# A minibinder against phosphohistidine phosphatase SixA

The binder covers a surface of Paraferrimonas SixA made largely of loops, where a pocket of arginines and histidines lies beside a patch of nonpolar side chains. All structures and binding effects here are predictions from modelled interfaces, not measurements.

Target sequence: MSLFLMRHGDASFNASTDEERTLSETGIRQVNAMGCWLSTQAERFDLVCVSPYLRAQQTWQKLNQSINHQGTVHILDELRPNASADDTADLISAMIELHQSRHTLVVSHMPLLGYLCSELLPGTEPKLFATAAIAKIDKKHDGMMLKMQLPKPSPD

Starting binder, 85 residues: QEEEFTAEEQKQIRDFYKKFFEENIEELREIAESDDKFEKLEDYINNLLSNSNQSEAYKKLKSSLPELDIREEFKFFFREFFRSQ

Structure prediction before any mutation:
């Protein structure tokens, strides 16, 4: 079982509310790079959960150009920036079990994601995510492993 | 980028927020101790982003570290700073 925790791409402040901030051109390039990387990590995703915030929704939309996910996308209030890491860890774990998910993708925000890592891997300090960064958590027989992947520069 | 924030980059980010919180400690401590700290913190950040002096300091930081979102990092470092007090 692999769980991918992704922070949305870089976003513009040219918006009337925080919820309506959209990806910047930089954010789009970051997310396109990460979509390519995700394609090498899993042939398909069984569970996709995304924050209701527009920048997270756009991140998912761009990722899906590479991933080509055909199933349901779960939009969860528990993935908002200020959501409870305890509650979100419980929810995501329960959804993984319910869906028998082998590859799960979560698109969310800081600070939540930093603390979510600590909830899922007790003893881990809260992580600082760069925009579009992905923490890959692999569940093994006797434990969990975490690796961070940062967006690569666009080759243009 | 293929790596996490470098040690120098992490130090730069942490030093920026530590200095900011130390310089504004009285008001931020009151927020941290309040029952409605989440709403008060949002209001504080909204006012901060309207303040031209604070916006310029952040613009400087972001120009060297474009992978940042001040609204989100502020909340993360606020929680870390007052957890360690």
């Amino acid at each position: 079982m692999s769980l991918f925790l992704m922070r949305h791409g870089d976003a513009s402040f040219n918006a009337s509310t925080d919820e309506e901030r959209t990806l910047s051109e930089t954010g789009i390039r970051q997310v396109n790079a990460m979509g390519c990387w995700l394609s090498t990590q899993a042939e398909r995703f069984d569970l996709v959960c995304v924050s209701p915030y527009l920048r997270a929704q756009q991140t998912w939309q761009k990722l899906n150009q590479s991933i080509n996910h055909q199933g349901t996308v779960h939009i969860l209030d528990e993935l908002r920036p200020n959501a409870s890491a305890d509650d979100t860890a419980d929810l995501i774990s329960a959804m993984i079990e319910l869906h028998q998910s082998r590859h799960t993708l979560v698109v969310s925000h800081m600070p939540l994601l930093g603390y979510l890592c600590s909830e899922l891997l007790p003893g881990t300090e809260p992580k600082l995510f760069a925009t579009a960064a992905i923490a890959k958590i692999d569940k093994k027989h006797d434990g969990m492993m975490l690796k961070m992947q940062l967006p690569k520069p666009s080759p243009d | 980028q293929e790596e996490e924030f470098t040690a120098e980059e992490q130090k730069q980010i942490r030093d920026f927020y530590k200095k900011f919180f130390e310089e504004n400690i009285e008001e931020l401590r009151e927020i941290a101790e309040s029952d409605d700290k989440f709403e008060k913190l949002e209001d504080y950040i909204n006012n901060l982003l309207s303040n031209s002096n604070q916006s310029e300091a952040y613009k400087k930081l972001k120009s060297s570290l474009p992978e940042l979102d001040i609204r989100e990092e502020f909340k993360f470092f606020f929680r870390e700073f007052f957890r360690s007090q």

Each trial makes one mutation in the reference, the best design so far.

## The binder's fourth helix

Trial 1. Binder E73 forms a salt bridge with target R7. Should we expect E73S to boost binding?

Result: No, a steep decline is predicted, and no reliable binding pose emerges. Serine is short and uncharged, so the likely cause is the loss of a negative partner for the arginine.

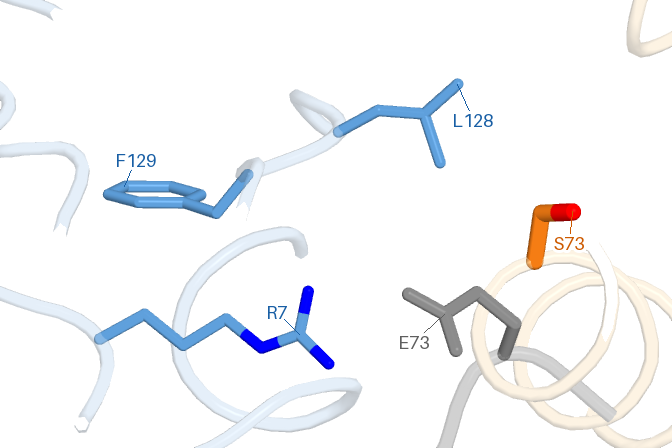
E73S near target R7, L128 and F129, with the old side chain gray, the new one orange and target residues blue. In every panel, a dashed line is a polar contact in that particular model; only those that persist from model to model count as bonds in the text.

Trial 2. Binder E72 forms salt bridges with target R7 and R55, and hydrogen bonds with target H8, H109 and the M110 backbone. Would we regret ordering E72I?

Result: Probably, as predicted binding is far worse and the model cannot place the binder with confidence. Isoleucine offers neither charge nor hydrogen-bond acceptors, which presumably leaves this polar pocket unsatisfied.

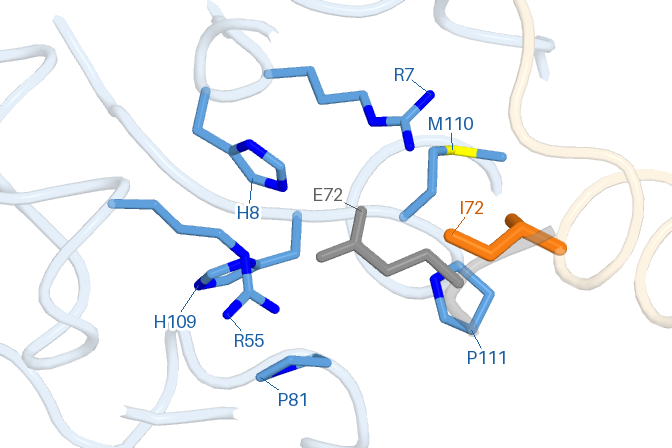
E72I among target R7, H8, R55, H109 and M110.

Trial 3. Binder F76 rests against target M110, P111, Y115, P126 and L128. How does F76A affect the thermodynamic favourability of binding?

Result: Predicted favourability drops sharply, and the pose becomes uncertain. Alanine's methyl group probably cannot fill the nonpolar hollow that the ring occupies.

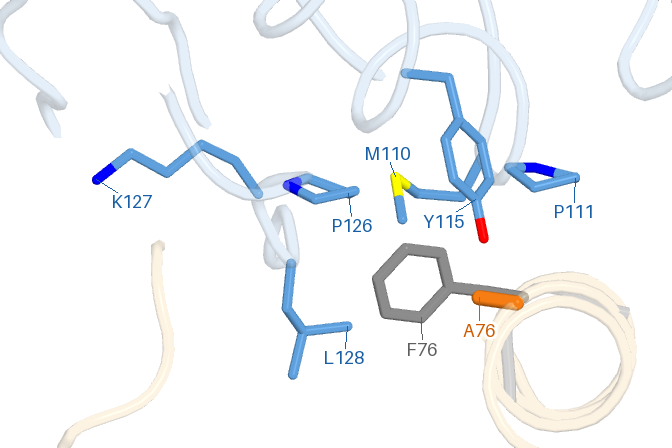
F76A laid onto the reference pose, with target M110, P111, Y115, P126 and L128.

## The N-terminal loop, the pocket and the second helix

Trial 4. Binder E4, in the N-terminal loop, leans on target M148. Is E4N enhancing, neutral or detrimental for affinity?

Result: It is predicted to be enhancing, and the variant becomes the reference. N4 hydrogen-bonds to the backbone of target L128 and A130 and nestles against target F129, A130, M148 and L150. Binder E3 also gains a salt bridge with target K127. An amide can both donate and accept hydrogen bonds, which plausibly suits exposed backbone amid nonpolar side chains better than a carboxylate does.

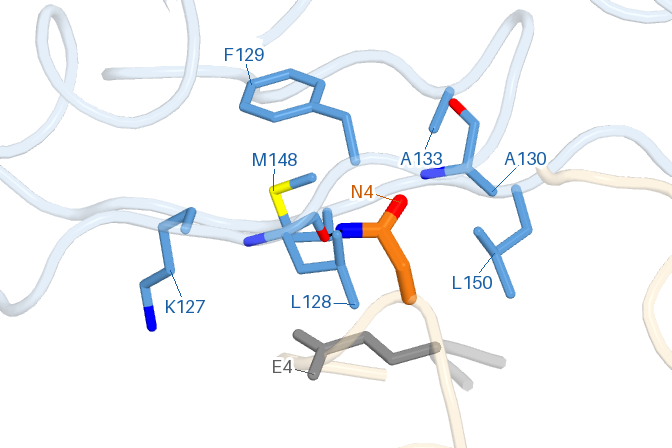
E4N beside target L128, F129, A130, M148 and L150.

Trial 5. Binder E72 pairs with target R7 and R55 in the pocket. Should E72W strengthen binding?

Result: No, predicted binding falls a long way, with no dependable pose. Tryptophan is bulky, but since the smaller isoleucine also fares badly, the missing carboxylate is the simpler explanation.

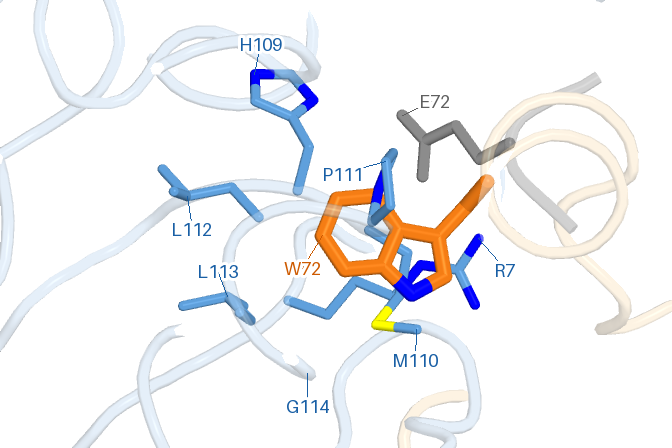
E72W laid onto the reference pose, with target R7, H109, M110 and P111.

Trial 6. Binder E42, on the second helix, only grazes target N82 in the current reference. Is E42D an order we would regret?

Result: Not really, since predicted binding is about the same. D42 makes equally faint contact, so shortening this acid probably leaves little to gain or lose. The reference keeps E42.

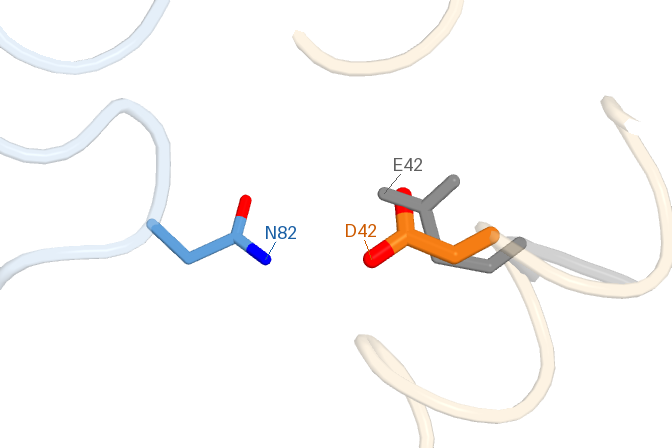
E42D next to target N82.

Trial 7. Binder E73 pairs with target R7. What does E73R do to the favourability of binding?

Result: The prediction is much less favourable, and the binder finds no convincing placement. Two arginines would repel, although the serine result suggests that losing the acid is damaging enough by itself.

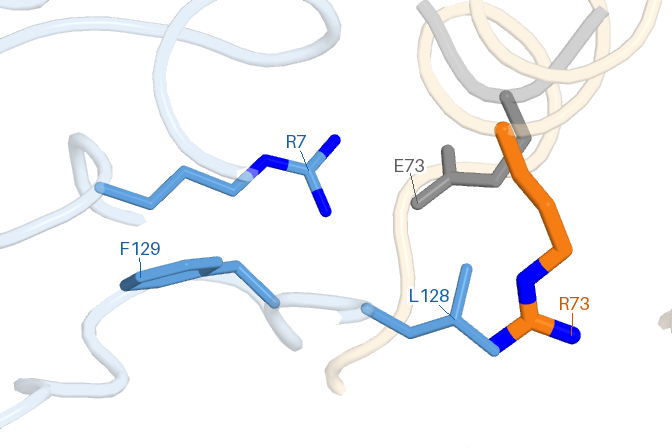
E73R near target R7, L128 and F129.

## Around target Y115 and L128

Trial 8. Binder R79, on the fourth helix, lies against target Y115. Does R79Q enhance affinity, leave it alone or harm it?

Result: It harms predicted affinity, so R79 stays. Q79 still touches the tyrosine, and the contacts do not explain the decline. Arginine's length or its charged group may suit the aromatic ring better.

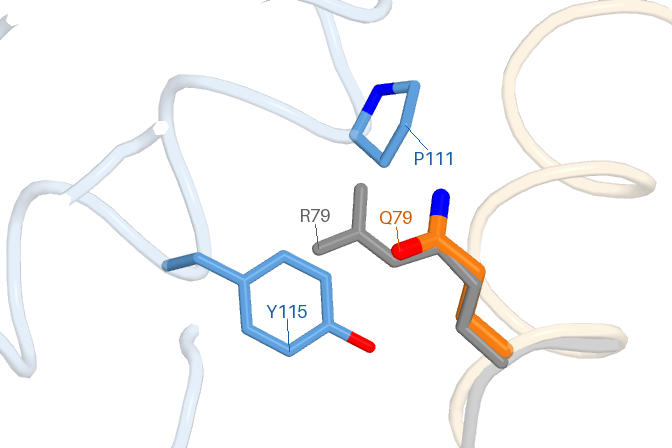
R79Q with target P111 and Y115.

Trial 9. Binder E80 hydrogen-bonds to target Y115 but sits near the like charge of target E125. Can we expect a boost from E80V?

Result: No, a large decline is predicted. V80 hardly reaches the tyrosine and cannot hydrogen-bond through its side chain. That loss, perhaps with valine's poor fit to helices, seems to outweigh any relief from repulsion.

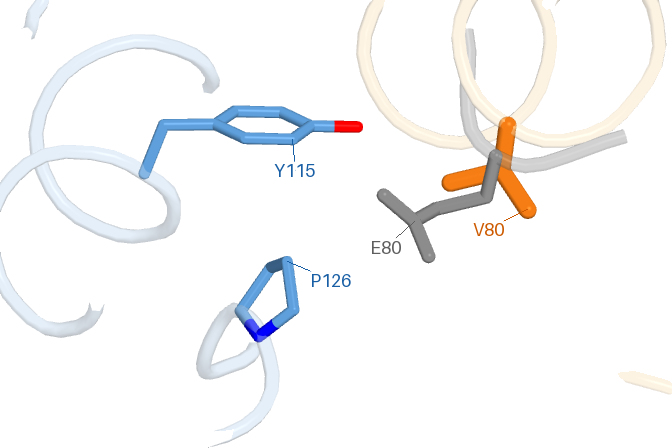
E80V with target Y115 and P126.

Trial 10. Binder F5, in the N-terminal loop, sits on target L128 and A130. Would ordering F5I be cause for regret?

Result: Probably, because modelled binding is much weaker. I5 touches the same two residues, but its neighbours lose contacts. Binder E3 gives up its salt bridge with target K127, and binder N4 loses both its hydrogen bond to the target L128 backbone and its contact with target F129. The ring may hold the loop in place in a way that a branched side chain cannot.

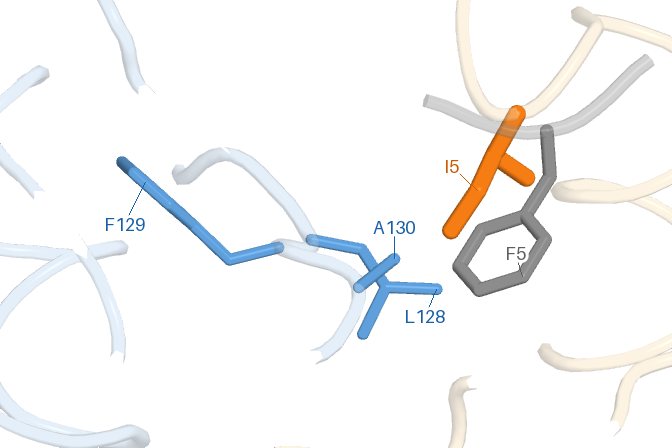
F5I beside target L128, F129 and A130.

Trial 11. Binder F76 fills the hollow lined by target M110, P111, Y115, P126 and L128. How does the favourability of binding respond to F76R?

Result: It is computed to fall steeply, leaving no trustworthy pose. Arginine is large, but burying its charge here would be costly. Together with alanine, it suggests that the site needs bulk that is also nonpolar.

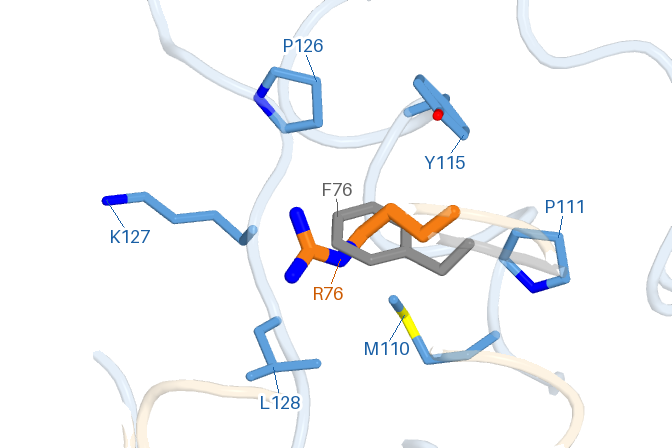
F76R laid onto the reference pose, with target M110, P111, Y115, P126 and L128.

## The first turns of the fourth helix

Trial 12. Binder E73 makes its salt bridge with target R7. Should E73D be classed as enhancing, neutral or detrimental?

Result: It is strongly enhancing in the prediction, and this variant is the new reference. D73 keeps the salt bridge while contacts appear nearby. Binder R71 meets target F13, binder K75 hydrogen-bonds to target N82, and binder F76 reaches target K127. Unlike serine or arginine, aspartate preserves the negative charge, and its shorter reach may let the helix settle more snugly.

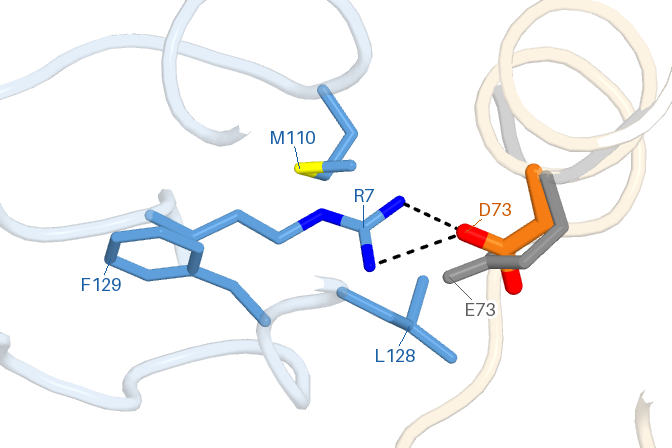
E73D with target R7, M110, L128 and F129.

Trial 13. Binder K75 hydrogen-bonds to target N82 and rests on target P111. Is K75M likely to boost binding?

Result: No, little change is predicted, and K75 is retained. M75 keeps the proline contact but not the hydrogen bond. Binder E42, F76 and R83 also lose their links to target N82, K127 and E125, respectively. These contacts may count for little, or methionine's nonpolar packing may offset their loss.

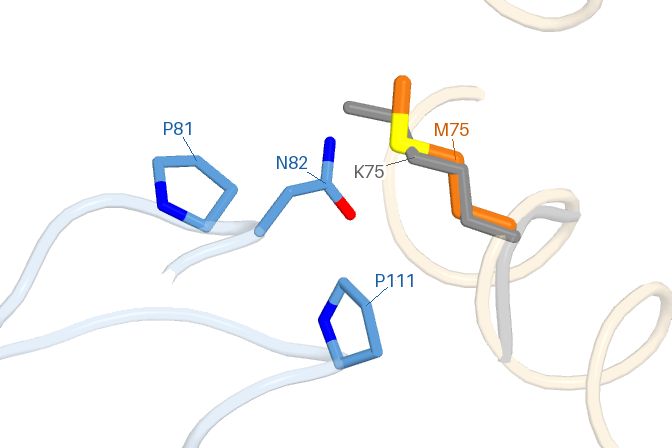
K75M near target P81, N82 and P111.

Trial 14. Binder E72 engages target R7, R55, H8, H109 and the M110 backbone. Would we be sorry to have ordered E72H?

Result: Probably, as predicted binding is far poorer and no pose is well supported. Histidine can hydrogen-bond but lacks the negative charge, so polarity alone appears insufficient in this pocket.

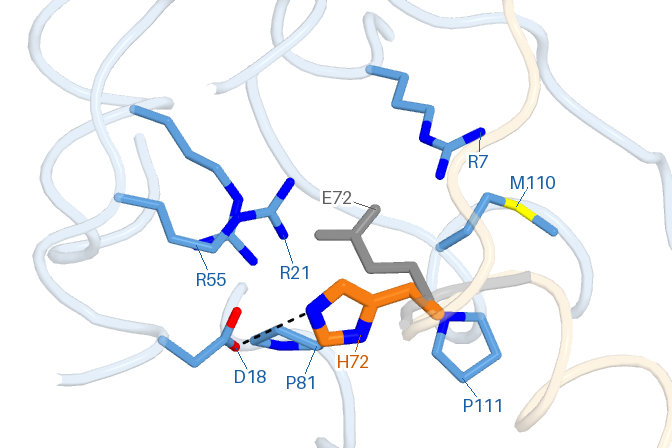
E72H among target R7, R21, R55, M110 and P111.

Trial 15. Binder R71 forms a salt bridge with target D18 and lies against target F13. How favourable is binding with R71P?

Result: It is predicted to be far less favourable, with the binder's position left in doubt. Proline removes the charge and the long side chain, and it also constrains the backbone. This trial cannot separate those effects.

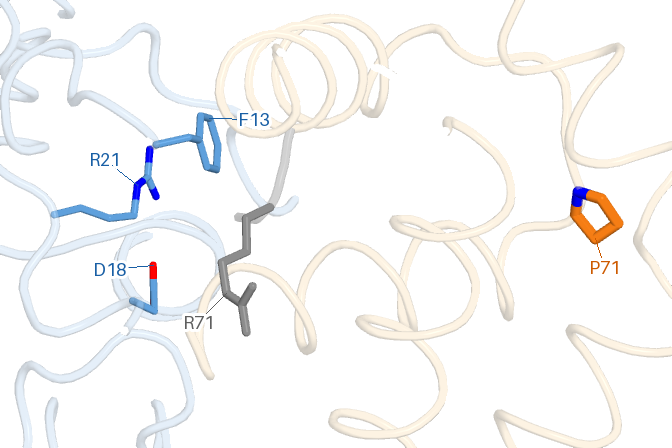
R71P laid onto the reference pose, with target F13, D18 and R21.

## What this target wants from a binder

The best design carries E4N and E73D. Its modelled interface is confident, and it is predicted to bind far better than the starting binder.

Final binder: QEENFTAEEQKQIRDFYKKFFEENIEELREIAESDDKFEKLEDYINNLLSNSNQSEAYKKLKSSLPELDIREDFKFFFREFFRSQ

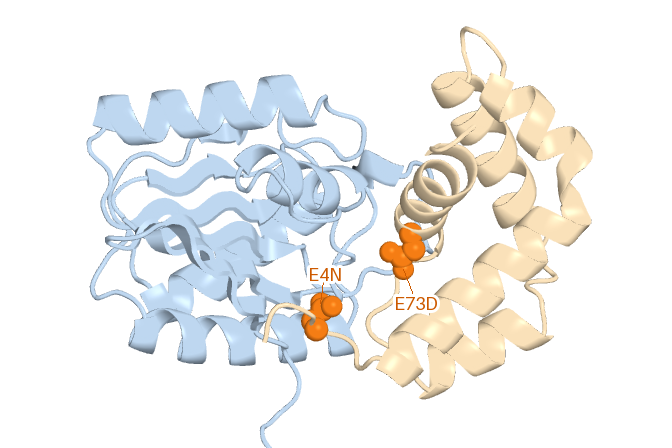
The final complex, with the target pale blue, the binder pale orange and the mutated side chains as orange spheres.

The predictions favor two acids and an aromatic ring at the heart of the interface. Binder E72 serves the pocket of target R7, H8, R55 and H109, while position 73 pairs with target R7, best as the shorter aspartate. Binder F76 fills the adjoining nonpolar hollow.

Around this core, they favor binder N4 against the target backbone at L128 and A130, with F5 beside it. They also favor keeping binder R71 by target D18, and binder R79 and E80 on target Y115. Binder positions 42 and 75 tolerate the one substitution tried at each.

The changes to avoid, by these predictions, are removing the negative charge at binder position 72 or 73, shrinking or charging F76, and putting isoleucine at 5, proline at 71, valine at 80 or, less severely, glutamine at 79.